User: What surface does this antibody Fv cover on its target, an acyl carrier protein from the Bacillus cereus group?

Target: MKHMDVKVIVYSLLKETFSIDPNYVFEEDRLKDLGIDSLEIIELIIELEKIIGRPIDDKELVFLNTVGDIIKFIATECVKS

Starting design: VH: DVQLQESGPSLVKPSQTLSLTCSVTGDSILVYSWSWIRKFPGNRLEYMGYVDQDGDTYYNPSLKSRISITRDTSKNQYYLDLNSVTTEDTATYYCANGGLRYWGQGTLVTVSA VL: DIVLTQSPATLSVTPGNSVSLSCRASQSVSSYLHWYQQKSHESPRLLIKYASTLVSGIPSRFRGRGRGTRFRLSINSVETEDFGMYFCQQSKQDPRTFGGGTKLEIK

Here is the predicted structure of the unmutated complex.
């Protein structure tokens, strides 16, 4: 998938599932600063696993700190399939 | 690197329709809502309206009967139509995303006979 | 409509000094208040989102604070590139509205 197509999916997820206004979400924003708690971050990771069709391992989670990191990760994973 | 650019006429006659295009690159227009803002002589800014991610619109009540905002997702563009303009509509028109983080360069539109 | 009143209308300062700009809302906007800079012949530039969150790439000398109806933008040690117009803007309710601006100019 292209970065822009993944961004639409991720931002729609943030809006619909987590009630985050996507207009004020920047790619450099850290996940912990989105106004959601640690349980909601775990739920976000689970939703991302559904998108890529596999679990995200601990080594990969270390690199998922910002919204932009998530978009880049998913774009890379969806190209592999 | 999201970029926005306004295009359209710089001179419009009274009673005509002012029509502007905003071309967006670097992001899909489905990510954000997309706005039109204008700046009058004397530095007053007015938020004119937006089209949201679902294609639904909001218009400032001061412009409700005259304004239309539309988009074309295949071209990654959105548009302003302002009907029945008067000299009081002379302003610099900006396109911007809904959070007003990314702005076009602005285009001066003069309404003059 | 929510009216945003900015003061002072003009603020003259010698570079190196610090300033504070005021924005007052006619009713509570909670934290849905944002600050923009606009220099001559440029588009507005977002500085602060949600009253106090500095946008990436904006110098740390800019600081926002406030909640409800009273907000301030501070600039520590003003630099020559900081001169221009400053606007507050609320996103609590539609229509979104802007303040009348504060002009920051060299003394």
């Amino acid at each position: 998938m292209k970065h822009m197509d993944v961004k639409v999916i991720v931002y729609s997820l943030l809006k619909e599932t987590f009630s985050i206004d996507p207009n004020y979400v920047f790619e450099e924003d850290r996940l912990k600063d989105l106004g959601i708690d640690s349980l909601e971050i775990i739920e976000l990771i689970i939703e991302l696993e559904k998108i890529i069709g596999r679990p995200i391992d601990d080594k990969e989670l270390v690199f998922l700190n910002t919204v932009g990191d998530i978009i880049k990760f998913i774009a890379t994973e969806c190209v592999k399939s | 690197d999201v970029q926005l650019q306004e295009s359209g006429p710089s001179l419009v006659k009274p009673s005509q329709t002012l029509s502007l295009t905003c071309s967006v690159t670097g992001d899909s227009i489905l990510v954000y809502s997309w706005s039109w803002i204008r700046k009058f002589p004397g530095n007053r800014l007015e938020y004119m309206g937006y089209v949201d991610q679902d294609g639904d619109t909001y218009y400032n009540p001061s412009l409700k009967s005259r304004i239309s905002i539309t988009r074309d997702t295949s071209k990654n563009q959105y548009y302003l139509d302002l009907n029945s303009v008067t000299t009081e509509d002379t302003a610099t028109y900006y396109c911007a995303n809904g959070g007003l983080r990314y702005w076009g360069q602005g285009t001066l539109v003069t309404v003059s006979a | 409509d929510i009216v945003l009143t900015q003061s002072p209308a003009t603020l003259s300062v010698t570079p190196g000094n610090s300033v504070s700009l005021s924005c007052r809302a006619s009713q509570s906007v909670s934290s849905y208040l944002h600050w923009y800079q606009q220099k001559s012949h440029e588009s507005p530039r977002l500085l602060i989102k949600y009253a106090s969150t500095l946008v990436s790439g904006i110098p740390s000398r800019f600081r926002g604070r406030g909640r409800g109806t009273r907000f301030r933008l501070s600039i520590n040690s003003v630099e020559t590139e900081d001169f221009g117009m400053y606007f507050c803007q609320q996103s609590k309710q539609d229509p979104r509205t802007f303040g009348g601006g504060t002009k920051l100019e060299i003394k």

Advisor: It covers a helical face bearing Lys7, Val8, Tyr11 and Lys15, and a loop presenting Asn23, Tyr24, Phe26, Glu28 and Asp29. Binder residues are marked VH or VL and numbered sequentially along each chain; unmarked residues are the target's. All structures and outcomes here are computational predictions, not assay results.

User: Is VH Gly98 to Leu favourable for binding?

Advisor: Unfavourable, by prediction. Glycine only grazes Asn23 and Tyr24. Leucine rests against Asn23, but the VH Asp54 salt bridge to Lys15 and the VL Val55 contact with Phe26 disappear, suggesting that its bulk shifts the fit.

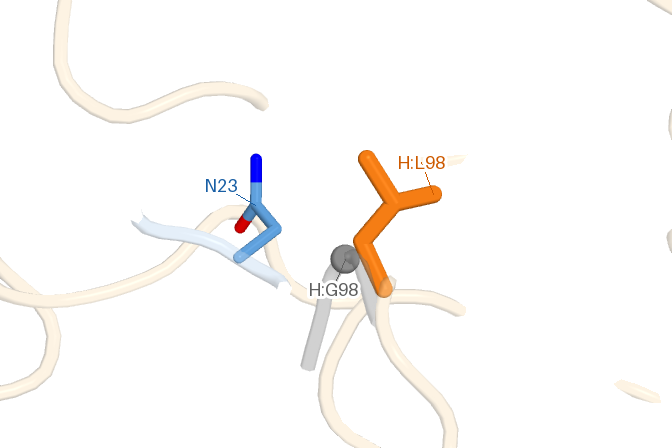
VH Gly98 to Leu beside Asn23, with the old side chain gray, the new orange and target residues blue. Dashes in these pictures mark polar contacts in a single prediction; some don't hold up in repeat predictions, and the text doesn't count them.

User: How does VL Arg96 to His alter the interaction?

Advisor: The predicted interaction is enhanced. Arginine merely brushes Tyr24 and histidine makes no lasting contact, so the contacts don't explain the gain. This candidate becomes the reference, the design that later substitutions build on and are compared with.

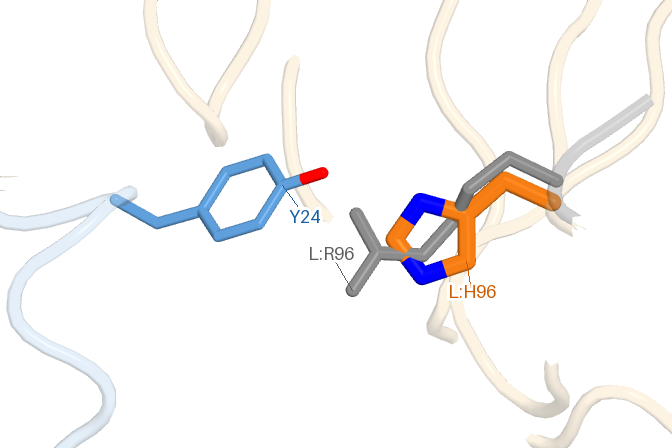
VL Arg96 to His, with Tyr24.

User: Would VH Leu30 to Asp, VH Ser33 to Gln and VL Ser91 to Phe together tighten or loosen the grip?

Advisor: Loosen it greatly, the prediction says. The original residues touch Val8, hydrogen-bond to Asn23 and touch Tyr24, respectively. The candidate has no reliable modelled placement, and no single substitution can be blamed.

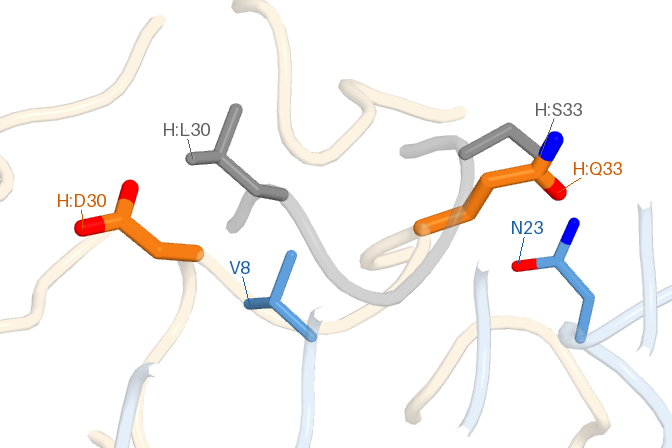
VH Leu30 to Asp and VH Ser33 to Gln, with Val8 and Asn23.

User: Is VL Lys49 to Met favourable?

Advisor: It is predicted to be strongly unfavourable. This framework lysine lies against Phe26, hydrogen-bonds to the Tyr24 backbone and forms a salt bridge with Asp29. Methionine touches both rings but lacks the charged tip for those polar bonds. VL Leu46 and VL Val55 also lose Phe26.

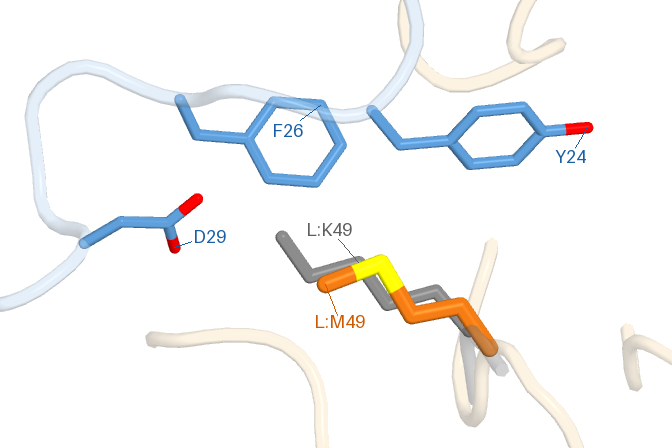
VL Lys49 to Met, with Tyr24, Phe26 and Asp29.

User: What does VH Ile29 to Leu do to the interaction?

Advisor: It enhances the modelled interaction and gives the new reference. Neither residue holds a contact with the target, but VH Ser28 now meets Met4 while VH Asp27 packs less against Lys7. CDR-H1 may be settling differently.

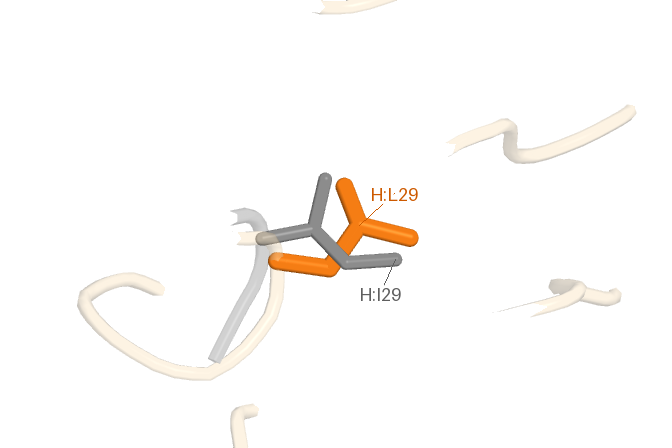
VH Ile29 to Leu, with no target residue near enough to draw.

User: Would VH Ser33 to Asp tighten the grip?

Advisor: It is expected to loosen it. Aspartate keeps serine's hydrogen bonding to Asn23 and adds packing, so the contacts offer no explanation. Taking a charge out of water beside a neutral partner may be the cost.

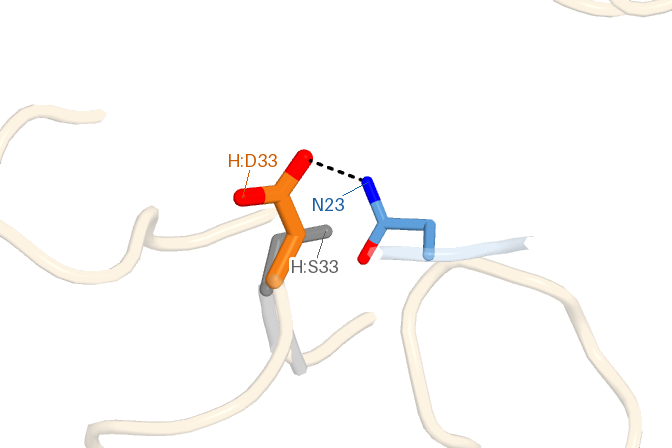
VH Ser33 to Asp, with Asn23.

User: Is VL Tyr50 to Arg favourable or unfavourable?

Advisor: Neither; it looks neutral in the prediction, and the reference stands. Tyrosine's ring contact with Tyr24 gives way to a hydrogen bond with that residue's backbone, apparently an even trade.

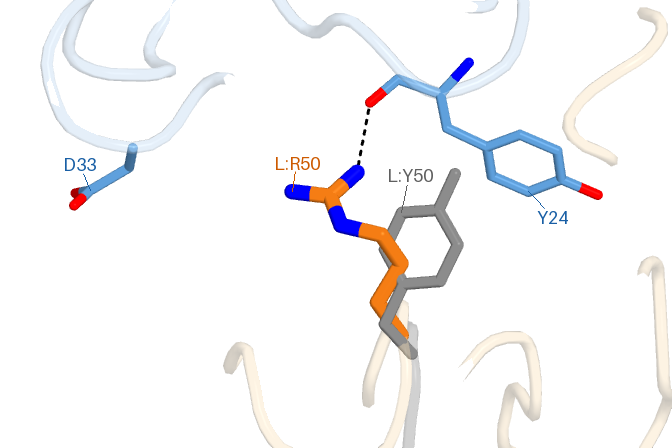
VL Tyr50 to Arg, with Tyr24 and Asp33.

User: How does VL Lys49 to Gln affect the interaction?

Advisor: The computed interaction is greatly diminished. Glutamine hardly reaches Tyr24 or Phe26, and VL Leu46 and VL Val55 again lose Phe26. Both the polar and the nonpolar replacement give up the Asp29 salt bridge, which suggests that lysine's charge matters.

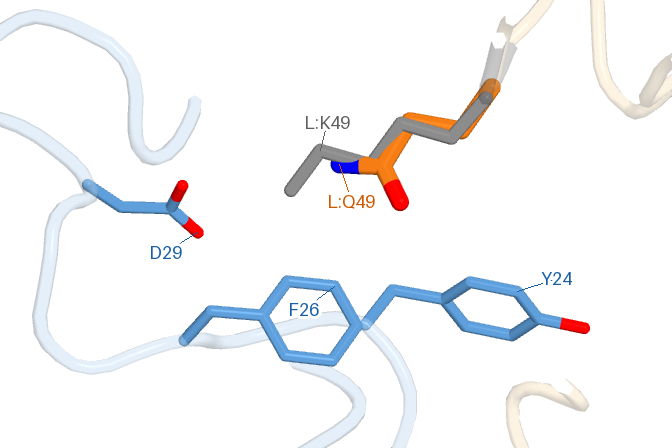
VL Lys49 to Gln, with Tyr24, Phe26 and Asp29.

User: Would VH Gly98 to Arg tighten or loosen the grip?

Advisor: Loosen it sharply, as modelled. Arginine presses on Asn23 where glycine hardly did, but VH Ser33 loses a hydrogen bond there and VL Val55 leaves Phe26. As with leucine, there seems to be too little room.

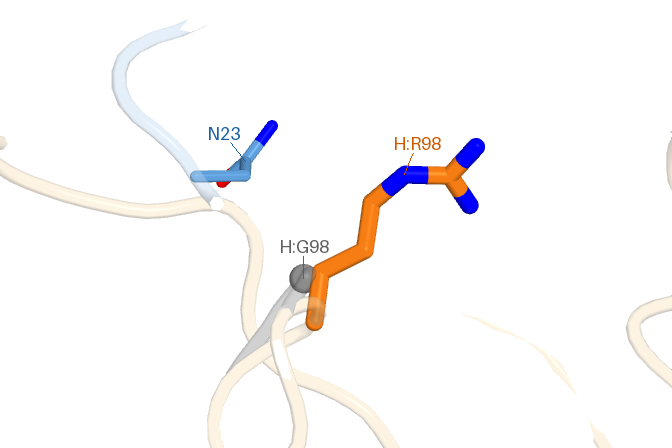
VH Gly98 to Arg, with Asn23.

User: Are VL Tyr50 to Met, VL Thr53 to Lys and VL Lys92 to Ser favourable together?

Advisor: Favourable, by prediction, and all three enter the reference. VL position 50 loses its Tyr24 contact, while VL Lys53 reaches the Asp33 backbone with a hydrogen bond that threonine lacked. VL position 92 stays clear of the target. The new bond may help, but the credit can't be divided.

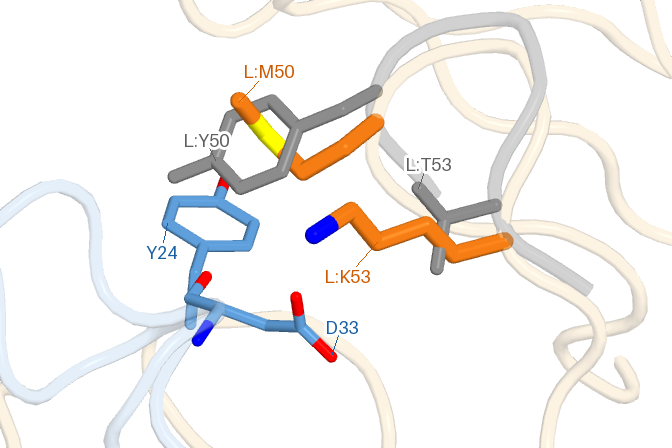
VL Tyr50 to Met and VL Thr53 to Lys, with Tyr24 and Asp33.

User: How do VH Gly98 to Arg and VH Gly99 to Tyr alter the interaction?

Advisor: They greatly diminish the predicted interaction. Both glycines only skim Asn23 and Tyr24; arginine now contacts Asn23, and tyrosine contacts both. However, VH Tyr32 loses its hydrogen bond to Lys7, and VL Val55 loses Phe26. Arginine already fares badly alone, so tyrosine's own effect is unclear.

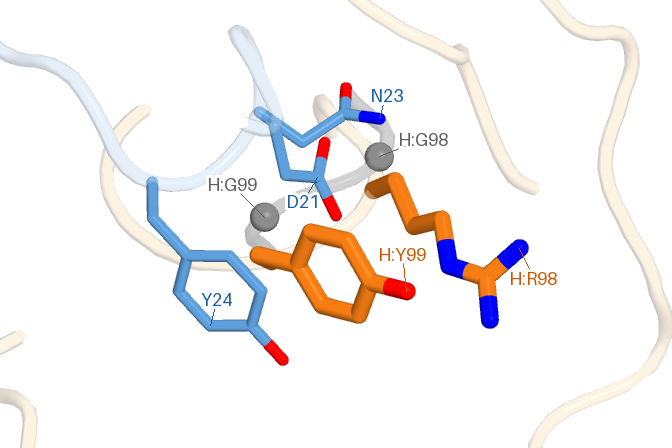
VH Gly98 to Arg and VH Gly99 to Tyr, with Asp21, Asn23 and Tyr24.

User: Would VH Asp27 to Glu tighten or loosen the grip?

Advisor: Neither, likely, according to the prediction, so aspartate stays. Glutamate trades contact with Met4 for packing against Lys7 and keeps the salt bridge to it. Either acid seems to serve.

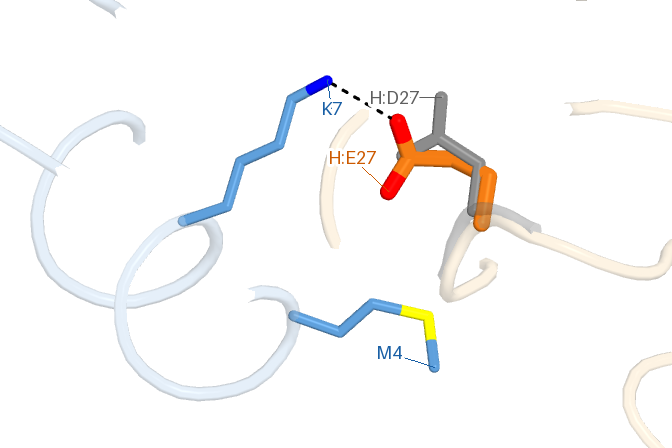
VH Asp27 to Glu, with Met4 and Lys7.

User: Is the pairing of VH Gly99 to His with VL His34 to Trp favourable?

Advisor: It is computed to be favourable and becomes the reference. Where glycine made scant contact, VH His99 lies against Asn23 and Phe26 and hydrogen-bonds to the Val25 backbone. VL Trp34 keeps the old Tyr24 contact and extends to Phe26. VL Tyr32 and VL Met50 also close around Tyr24, though VL Lys49 loses its bond to that backbone. Better enclosure of the target's rings plausibly explains the pair's gain.

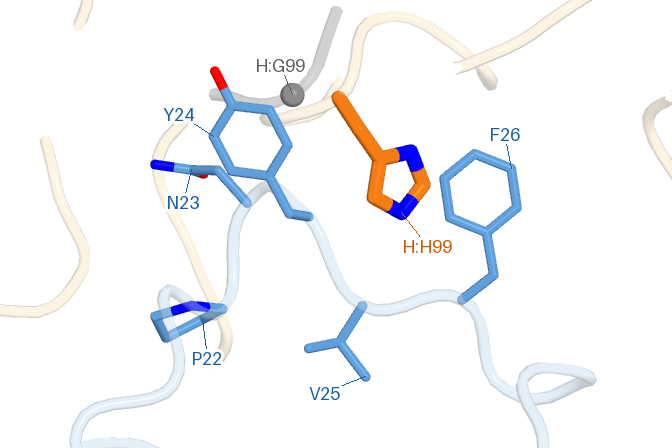
VH Gly99 to His, with Pro22, Asn23, Tyr24, Val25 and Phe26.

User: What do VH Arg101 to Asp and VL Trp34 to Leu do to the interaction?

Advisor: The modelled interaction is much diminished. Arginine lies along Phe26 and forms a salt bridge with Glu28; aspartate scarcely meets the ring and carries the same charge as Glu28. Leucine loses tryptophan's hold on Tyr24 and Phe26. Either loss could contribute.

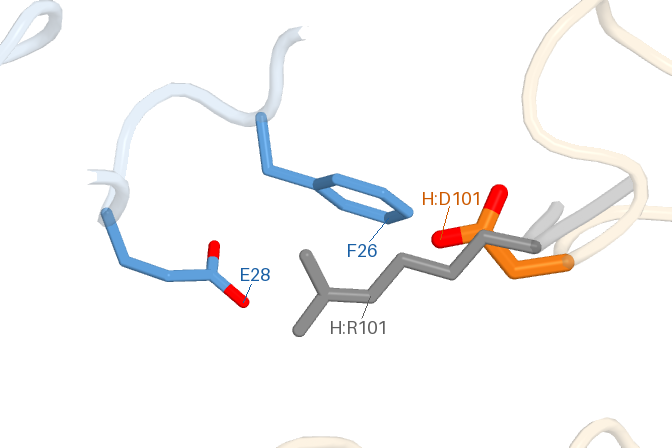
VH Arg101 to Asp, with Phe26 and Glu28.

User: Would VH Gly26 to Leu with VH Arg101 to Asn tighten the grip?

Advisor: They are predicted to loosen it. Leucine, like glycine, only brushes Met4. Asparagine keeps the Phe26 contact but drops the Glu28 salt bridge, although VL Lys49 picks one up. Losing arginine is a plausible cause, but replacing glycine could also strain the backbone.

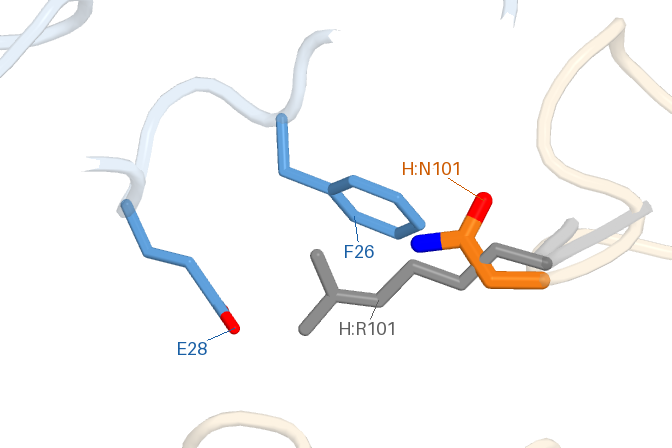
VH Arg101 to Asn, with Phe26 and Glu28.

User: Are VH Leu30 to Lys, VH Val31 to Leu and VL Ser56 to Phe favourable together?

Advisor: Unfavourable, by prediction. Each keeps its partners: Val8 for VH position 30; Lys7, Val8 and Tyr11 for VH position 31; and Glu28 for VL position 56. Yet VH Tyr32 loses its bond to Lys7 and VL Trp34 loses Phe26, so the larger side chains may collectively disturb the fit.

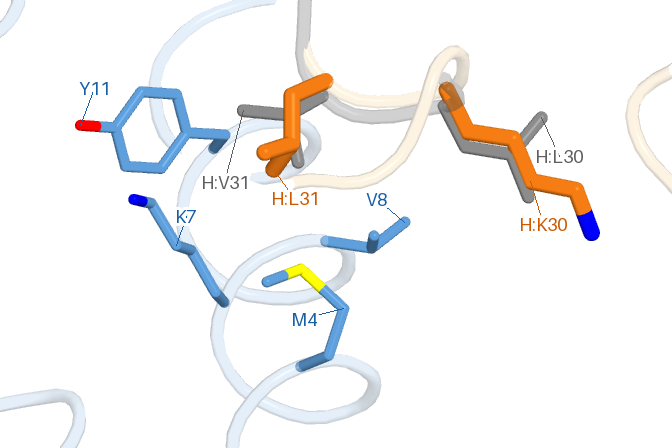
VH Leu30 to Lys and VH Val31 to Leu, with Met4, Lys7, Val8 and Tyr11.

User: Which design is best overall?

Advisor: The reference that gained VH His99 and VL Trp34, which also carries VH Leu29 and VL Met50, Lys53, Ser92 and His96. It is predicted to bind far better than the start, with a confidently modelled interface.

Final design: VH: DVQLQESGPSLVKPSQTLSLTCSVTGDSLLVYSWSWIRKFPGNRLEYMGYVDQDGDTYYNPSLKSRISITRDTSKNQYYLDLNSVTTEDTATYYCANGHLRYWGQGTLVTVSA VL: DIVLTQSPATLSVTPGNSVSLSCRASQSVSSYLWWYQQKSHESPRLLIKMASKLVSGIPSRFRGRGRGTRFRLSINSVETEDFGMYFCQQSSQDPHTFGGGTKLEIK

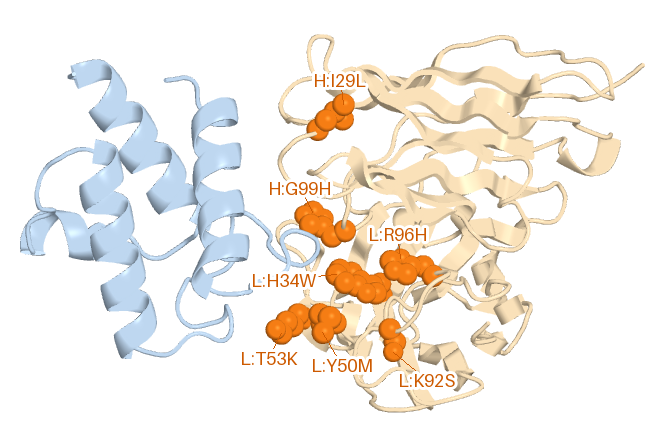
The whole final complex, with the target pale blue, the binder pale orange and side chains that differ from the start as orange spheres.

User: What does this target want from a binder?

Advisor: The predictions favour enclosing Tyr24 and Phe26 with rings and nonpolar side chains: VH His99 and VL Trp34, supported by VL Tyr32, Leu46, Met50 and Val55. They favour long, positive side chains that lie along Phe26 and reach the acids beyond it, most clearly VL Lys49 for Asp29 and probably VH Arg101 for Glu28.

Near Asn23, they prefer a small, neutral hydrogen-bonding residue at VH position 33 and glycine at VH position 98. On the helix, the best design keeps nonpolar VH Leu30 and VH Val31 against Val8, VH Tyr32 against Tyr11, and acids at VH positions 27 and 54 for Lys7 and Lys15.

The predictions argue against bulk at VH position 98, aspartate at VH position 33 and removing the positive charges facing the loop. Here, a new contact often fails to make up for the ones it displaces.